Sequence changes in a nanobody designed against an ArsR family regulator

The target was an ArsR family transcriptional regulator from Sulfuracidifex metallicus.

Target sequence: MDQKAMVEEEIITLLKEGSLTSTEIMEKVIRKGIDATAEDIRQVLADMVREGKVNKKVDYDKKKFIFYLNVES

Starting nanobody, numbered sequentially along the chain: QVQLQESGGGLVQAGGSLRLSCAKSGRKVVILSVGWFRQAPGKEREFVAAIYTYTDRTNYADSVKGRFTILRDKGMNTAYLQMNSLEPEDTAVYYCAASERFTTTAGKYDFWGQGTQVTVSS

Computed backbone of the complex, before any changes:
């Protein structure tokens, strides 16, 4: 399984528990020990948003973008 | 609780095809893997195929690669197993399962259907 796939799966696993900012995502992925740089993680996240795998919205309380999954019925 | 219901099993001649369906209902839980497992009499349950939600990545047991295809509905309430070029060795009870993890390991699947019989005759 390649680096992109490992990062994607970890991002989805993290977001299963709730929405996160990009900084929180990067920190948690790195702490998991996945062999990826912060830039790699940001690029994967951006690709996932573009591909519709993850959603992005503004969180006005945090004044940042937050990322989340659509929970399908 | 999450409920899974298989359908589409039956008797088919060798070389034939069947399509199994698995419908999910009940409590809304974020599912990351949907898989099919099978168990023949006197054998241990074995992995057949899985699809990871959100990414649509698939995994197959070597014994079924090229013959079976796992698919899911866009709404993620239903998964399918298209079984082509069936052999008598594919005879088993087929179980749909779902996991809150990305996994192909049976022990990490949290929710299981009751099973549907597939019998492939010579």
């Amino acid at each position: 399984m390649d680096q992109k796939a490992m990062v994607e799966e970890e991002i989805i696993t993290l977001l299963k528990e709730g929405s996160l900012t990009s900084t929180e995502i990067m920190e948690k992925v790195i702490r998991k020990g996945i062999d990826a740089t912060a830039e790699d993680i940001r690029q994967v996240l951006a690709d996932m948003v573009r591909e519709g795998k993850v959603n992005k919205k503004v969180d006005y309380d945090k004044k940042k973008f937050i990322f989340y999954l659509n929970v399908e019925s | 609780q999450v409920q899974l219901q298989e359908s589409g099993g039956g008797l088919v001649q060798a070389g034939g095809s069947l399509r199994l369906s698995c419908a999910k209902s009940g409590r809304k839980v974020v599912i990351l893997s949907v898989g099919w497992f099978r168990q023949a009499p006197g054998k241990e349950r074995e992995f057949v195929a899985a699809i990871y939600t959100y990414t649509d990545r698939t995994n197959y047991a070597d014994s079924v690669k090229g013959r079976f295809t796992i698919l899911r509905d866009k709404g993620m309430n239903t998964a399918y197993l298209q079984m082509n070029s069936l052999e008598p060795e594919d005879t088993a009870v087929y179980y749909c399962a779902a996991s809150e993890r990305f996994t192909t390991t049976a022990g990490k699947y949290d929710f299981w259907g009751q099973g549907t019989q597939v019998t492939v005759s010579s």

Nothing was assayed, and all structures and effects on binding were computed predictions.

Design 1. The binder was changed by Y54N in CDR2, where the tyrosine had packed against target I12 and L69 and hydrogen-bonded to the backbone of target N70. What followed for predicted binding was severe impairment. No reliable pose emerged, probably because asparagine was too short and polar to cover the two hydrophobic residues.

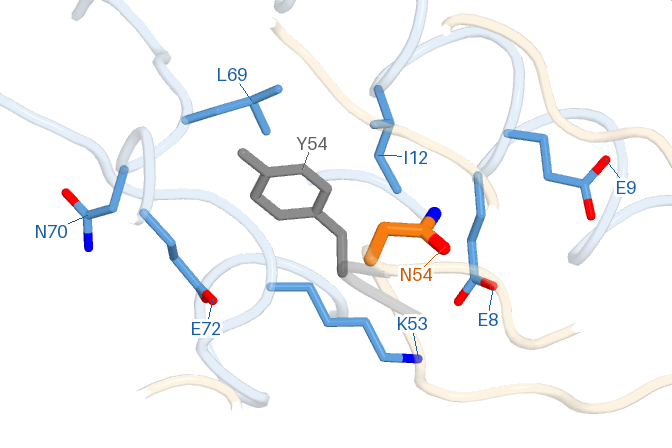
Y54N overlaid on the earlier pose near target I12, L69 and N70, with the old side chain gray, the new one orange and target residues blue. These views use one predicted model apiece and draw its polar contacts as dashes; the description keeps to bonds found in a majority of the models.

Design 2. E100N+A106P altered CDR3, where E100 had formed a salt bridge with target K16 and A106 had no steady contact. The variant was predicted to bind more strongly than the starting design, and both changes were kept. N100 made a backbone hydrogen bond to K16, binder L32 lost its packing on that lysine, and P106 stayed clear of the target. The salt bridge was evidently dispensable. Proline may have stiffened the loop, but neither change was tested alone.

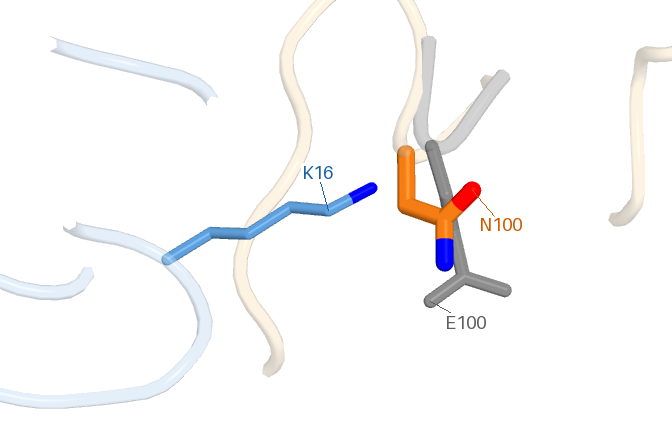
E100N beside target K16.

Design 3. V30Q+F102K replaced a CDR1 valine resting on target K16 and V71 and a CDR3 phenylalanine resting on target E9 and I12. With the best design so far as the baseline, the pair sharply lowered predicted affinity. The complex could not be modelled with confidence. Both changes put polar groups where nonpolar ones had packed, and either could have been responsible.

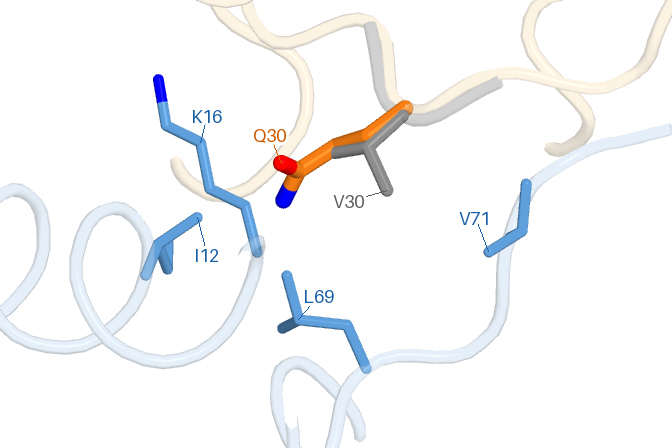
V30Q overlaid on the earlier pose near target K16 and V71.

Design 4. Y54S removed the binder's ring from target I12 and L69, along with its hydrogen bond to N70. The predicted result was weaker binding. The pose shifted: S54 hydrogen-bonded to the backbone of target K53 and, through its own backbone, to target N55, while binder Y52 and T55 gained contacts with target K53 and G52, respectively. Binder R57, N77 and N100 lost their polar links to target E9, S73 and K16. The new contacts apparently could not replace those of the original pose.

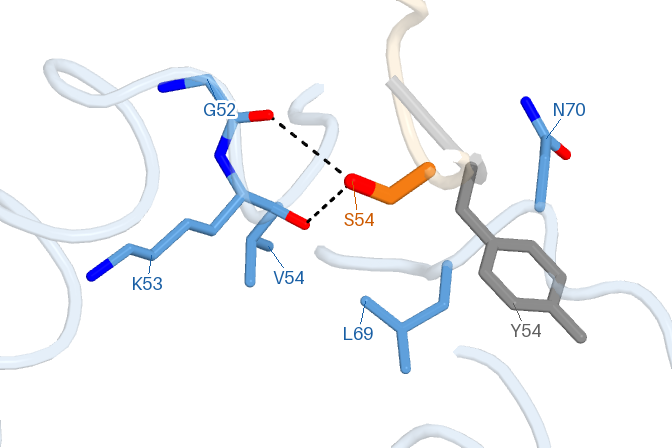
Y54S near target K53, L69 and N70, with the old binder overlaid on the new pose.

Design 5. Y54D+R101Y changed the tyrosine lying on target I12 and L69 and a CDR3 arginine with no steady contact. The variant appeared in the model to bind far less strongly than the best design so far, and its placement was uncertain. A carboxylate would be costly to bury against hydrophobic side chains, although R101Y may also have contributed.

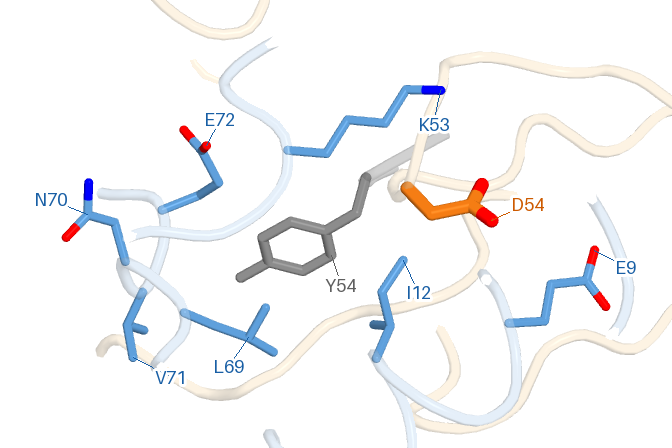
Y54D overlaid on the earlier pose near target I12, L69 and N70.

Design 6. V29A+Y54I shortened a CDR1 valine that grazed target V71 and E72 and replaced the tyrosine at target I12, L69 and N70. Relative to the best design so far, computed affinity fell steeply, and no dependable pose was found. Isoleucine was hydrophobic but lacked tyrosine's reach and hydroxyl, a plausible cause that could not be separated from V29A.

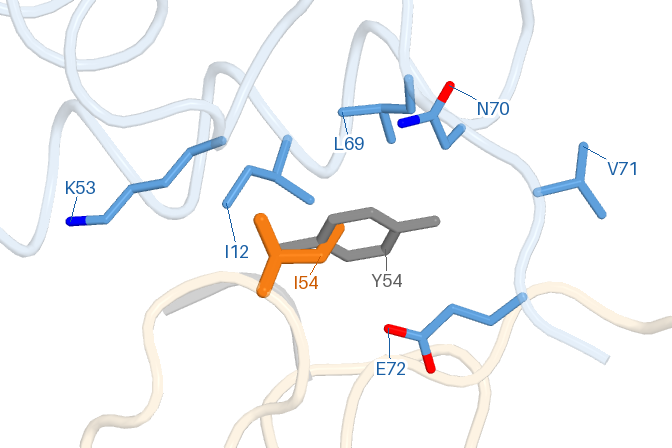
Y54I near target I12, L69 and N70.

Design 7. The binder received L32N+F102Y, at a CDR1 leucine that now packed on target I12 and the phenylalanine lying on E9 and I12. A large loss of predicted binding followed, with no convincing complex. Both changes added polarity around I12. Since L32N came with it, tyrosine at 102 could not be judged on its own.

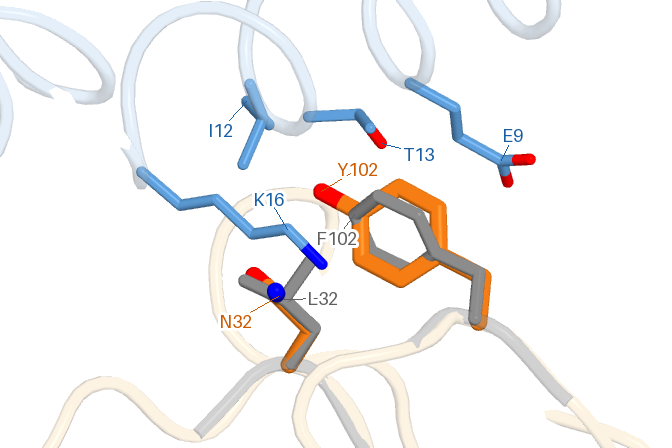
L32N+F102Y overlaid on the earlier pose near target E9, I12 and K16.

Design 8. N100S+F102R replaced the asparagine whose backbone bonded to target K16 and the ring covering target E9 and I12. This variant was expected to bind much less strongly than the best design so far. It had no well-defined pose. Serine could in principle have kept a backbone bond, making loss of the ring the likelier cause, even though arginine complemented E9 in charge.

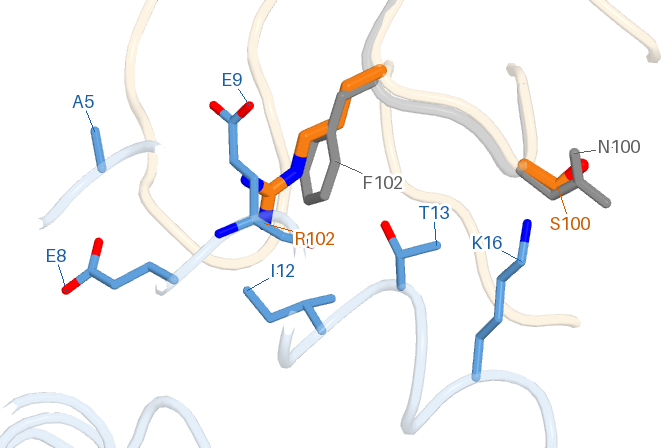
N100S+F102R overlaid on the earlier pose near target E9, I12 and K16.

Design 9. R101F+F102N changed an arginine without steady contact and the adjacent phenylalanine on target E9 and I12. Against the best design so far, the pair greatly reduced predicted affinity, leaving no trustworthy pose. A ring one position earlier apparently could not stand in for F102, perhaps because it faced elsewhere.

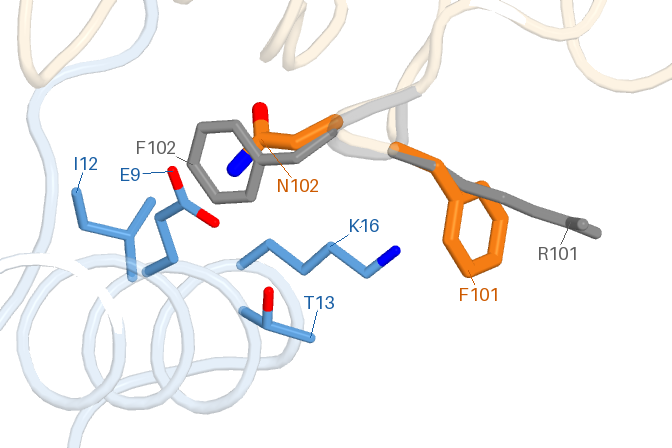
R101F+F102N overlaid on the earlier pose near target E9, I12 and K16.

Design 10. The binder was changed by Y52F, at a CDR2 tyrosine that by now only brushed target E9. No net effect on binding was predicted, and the change was not kept. F52 packed against E9, suggesting that the ring sufficed and the hydroxyl added little.

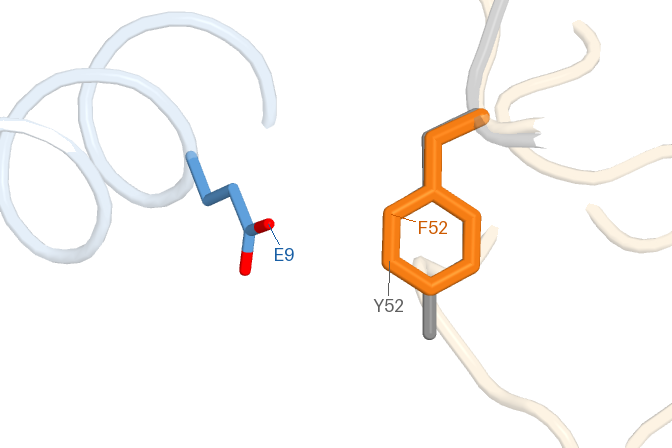
Y52F beside target E9.

Design 11. Y52N replaced the same tyrosine, lightly touching target E9, with a small amide. The variant seemed in the prediction to bind far more weakly than the best design so far, and it could not be placed reliably. So light a contact did not explain the loss. The ring may instead have supported the neighbouring binder loops.

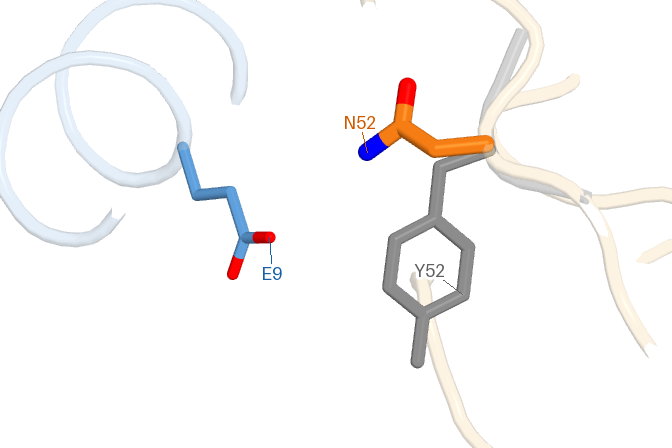
Y52N overlaid on the earlier pose beside target E9.

Design 12. F102E put a carboxylate in place of the binder's ring on target E9 and I12. Compared with the best design so far, it lowered modelled affinity drastically, and no credible pose remained. This single change showed the sensitivity of position 102. Glutamate probably both uncovered I12 and repelled E9.

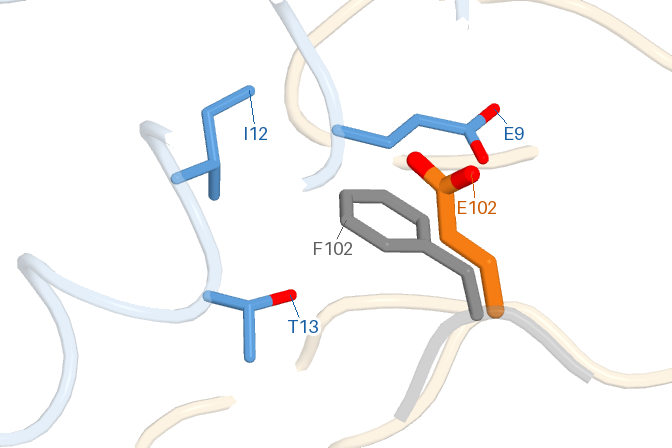
F102E overlaid on the earlier pose near target E9, I12 and T13.

Design 13. K28G+R101T removed a CDR1 lysine that packed on target S73 and the CDR3 arginine that had no steady partner. What followed was enhanced predicted binding, and both changes were carried forward. G28 made no steady contact, T101 grazed target K16, and binder N77 lost its hydrogen bond to the S73 backbone. These contacts did not account for the gain. Less positive charge near K16 or a more flexible CDR1 might have helped.

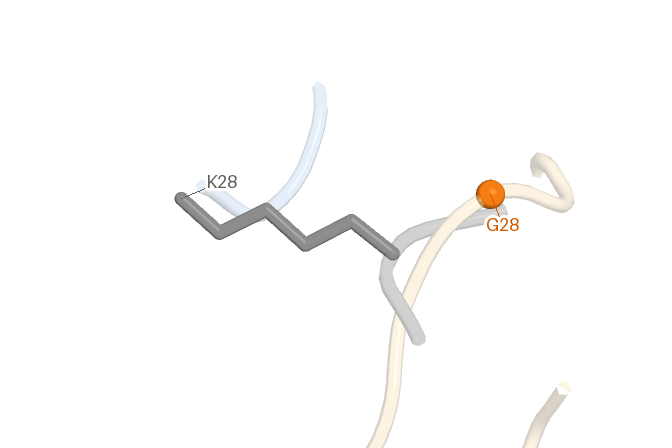
K28G, with the old binder overlaid on the new pose and no target residue close enough to draw.

Design 14. Y52L+Y54W replaced two CDR2 tyrosines, one skimming target E9 and the other engaging I12, L69 and N70. The variant was computed to bind much less strongly than the best design so far, with no settled pose. Leucine removed the ring at 52 and tryptophan may have been too bulky at 54, but their effects were not separated.

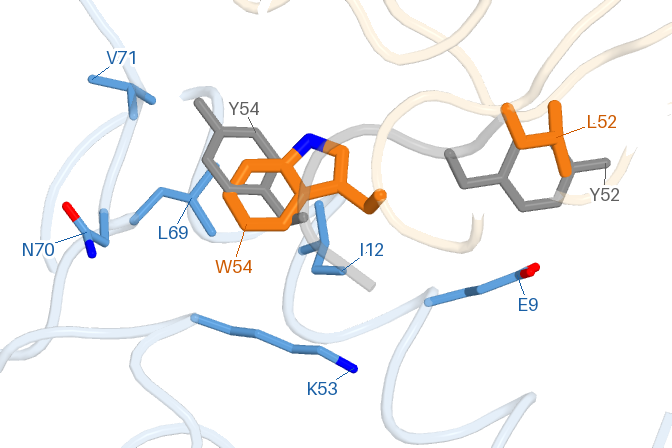
Y52L+Y54W near target E9, I12, L69 and N70.

Design 15. L32I exchanged the CDR1 leucine on target I12 for its isomer. With the best design so far as the baseline, the change raised predicted affinity and was retained. I32 packed on both I12 and K16. Its different branching probably fitted these neighbouring turns of the target helix better, reaching the lysine while staying nonpolar.

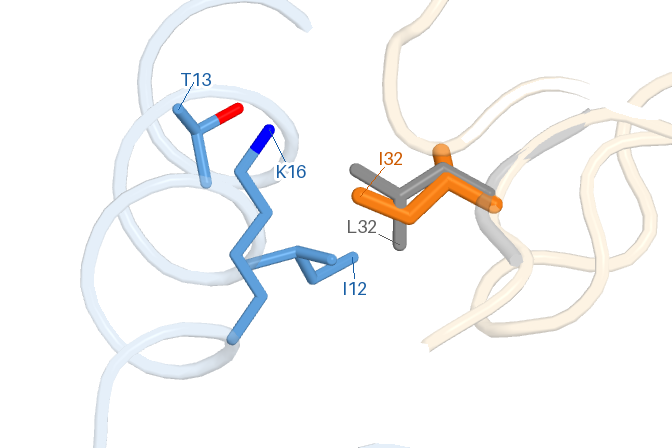
L32I near target I12, T13 and K16.

Design 16. Y54V+R57K changed the tyrosine on target I12 and L69 and a CDR2 arginine that packed on target A5 and formed salt bridges with E8 and E9. Predicted binding was heavily impaired, and the pose was unresolved. Valine probably fell short of the hydrophobic patch. Lysine kept the charge but may have bridged two glutamates less well, though it was not tested alone.

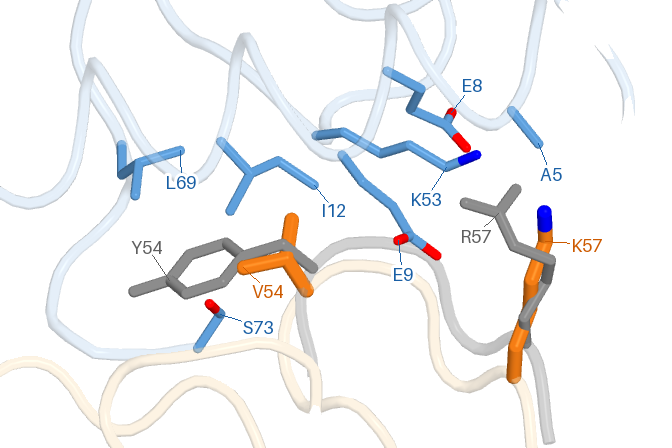
Y54V+R57K near target A5, E8, E9, I12 and L69.

Design 17. T55Q+F102K replaced a CDR2 threonine in marginal contact with target E8, I12 and K53, and the phenylalanine on E9 and I12. The variant was predicted to bind far less strongly than the best design so far and yielded no reliable complex. As in design 3, lysine seemed a poor substitute for the ring, although it again came with a second change.

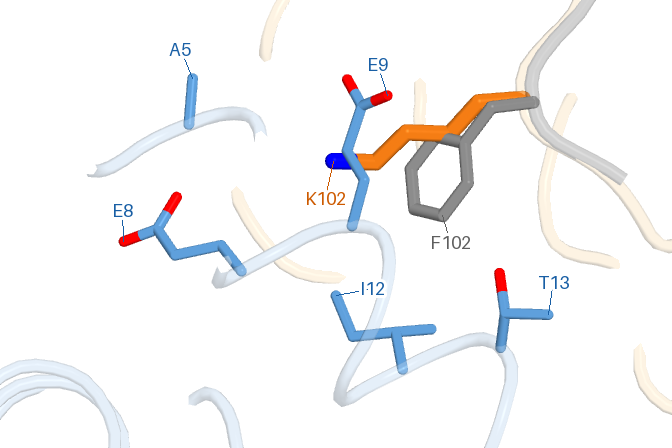
F102K overlaid on the earlier pose near target E8, E9 and I12.

The best design overall was design 15, which carried K28G+L32I+E100N+R101T+A106P. It was predicted to bind far better than the starting nanobody, and its interface was modelled with moderate confidence.

Final sequence: QVQLQESGGGLVQAGGSLRLSCAKSGRGVVIISVGWFRQAPGKEREFVAAIYTYTDRTNYADSVKGRFTILRDKGMNTAYLQMNSLEPEDTAVYYCAASNTFTTTPGKYDFWGQGTQVTVSS

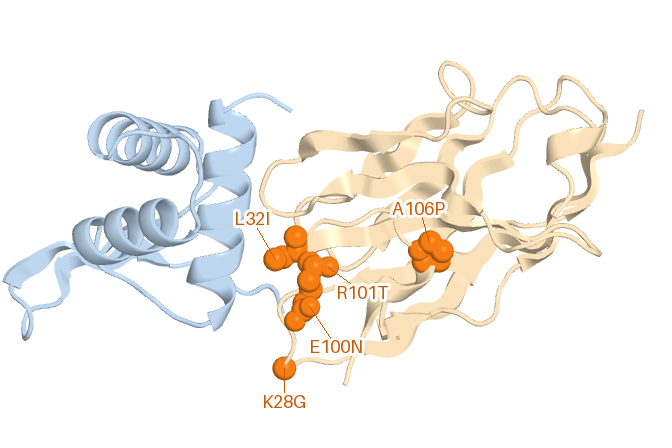
The final complex, with the target pale blue, the binder pale orange and side chains that differ from the start shown as orange spheres.

The predictions favored nonpolar cover for target I12, supplied by binder I32, Y54 and F102. Tyrosine suited position 54, where it also packed on target L69 and bonded to the N70 backbone, and phenylalanine suited 102. Every design that altered either fared worse, although most carried a second change. Isoleucine was preferred to leucine at 32, and position 52 appeared to need an aromatic ring, with or without a hydroxyl.

Around this core, binder V30 packed on target K16 and V71, R57 paired with target E8 and E9, and framework K24 formed a salt bridge with target E72, although no design tested these residues individually. Target K16 was adequately served by packing and a backbone hydrogen bond from binder N100, without an acidic partner. The predictions argued chiefly against small, polar or charged replacements for the binder's rings at 52, 54 and 102, even where a new charge looked complementary to the target.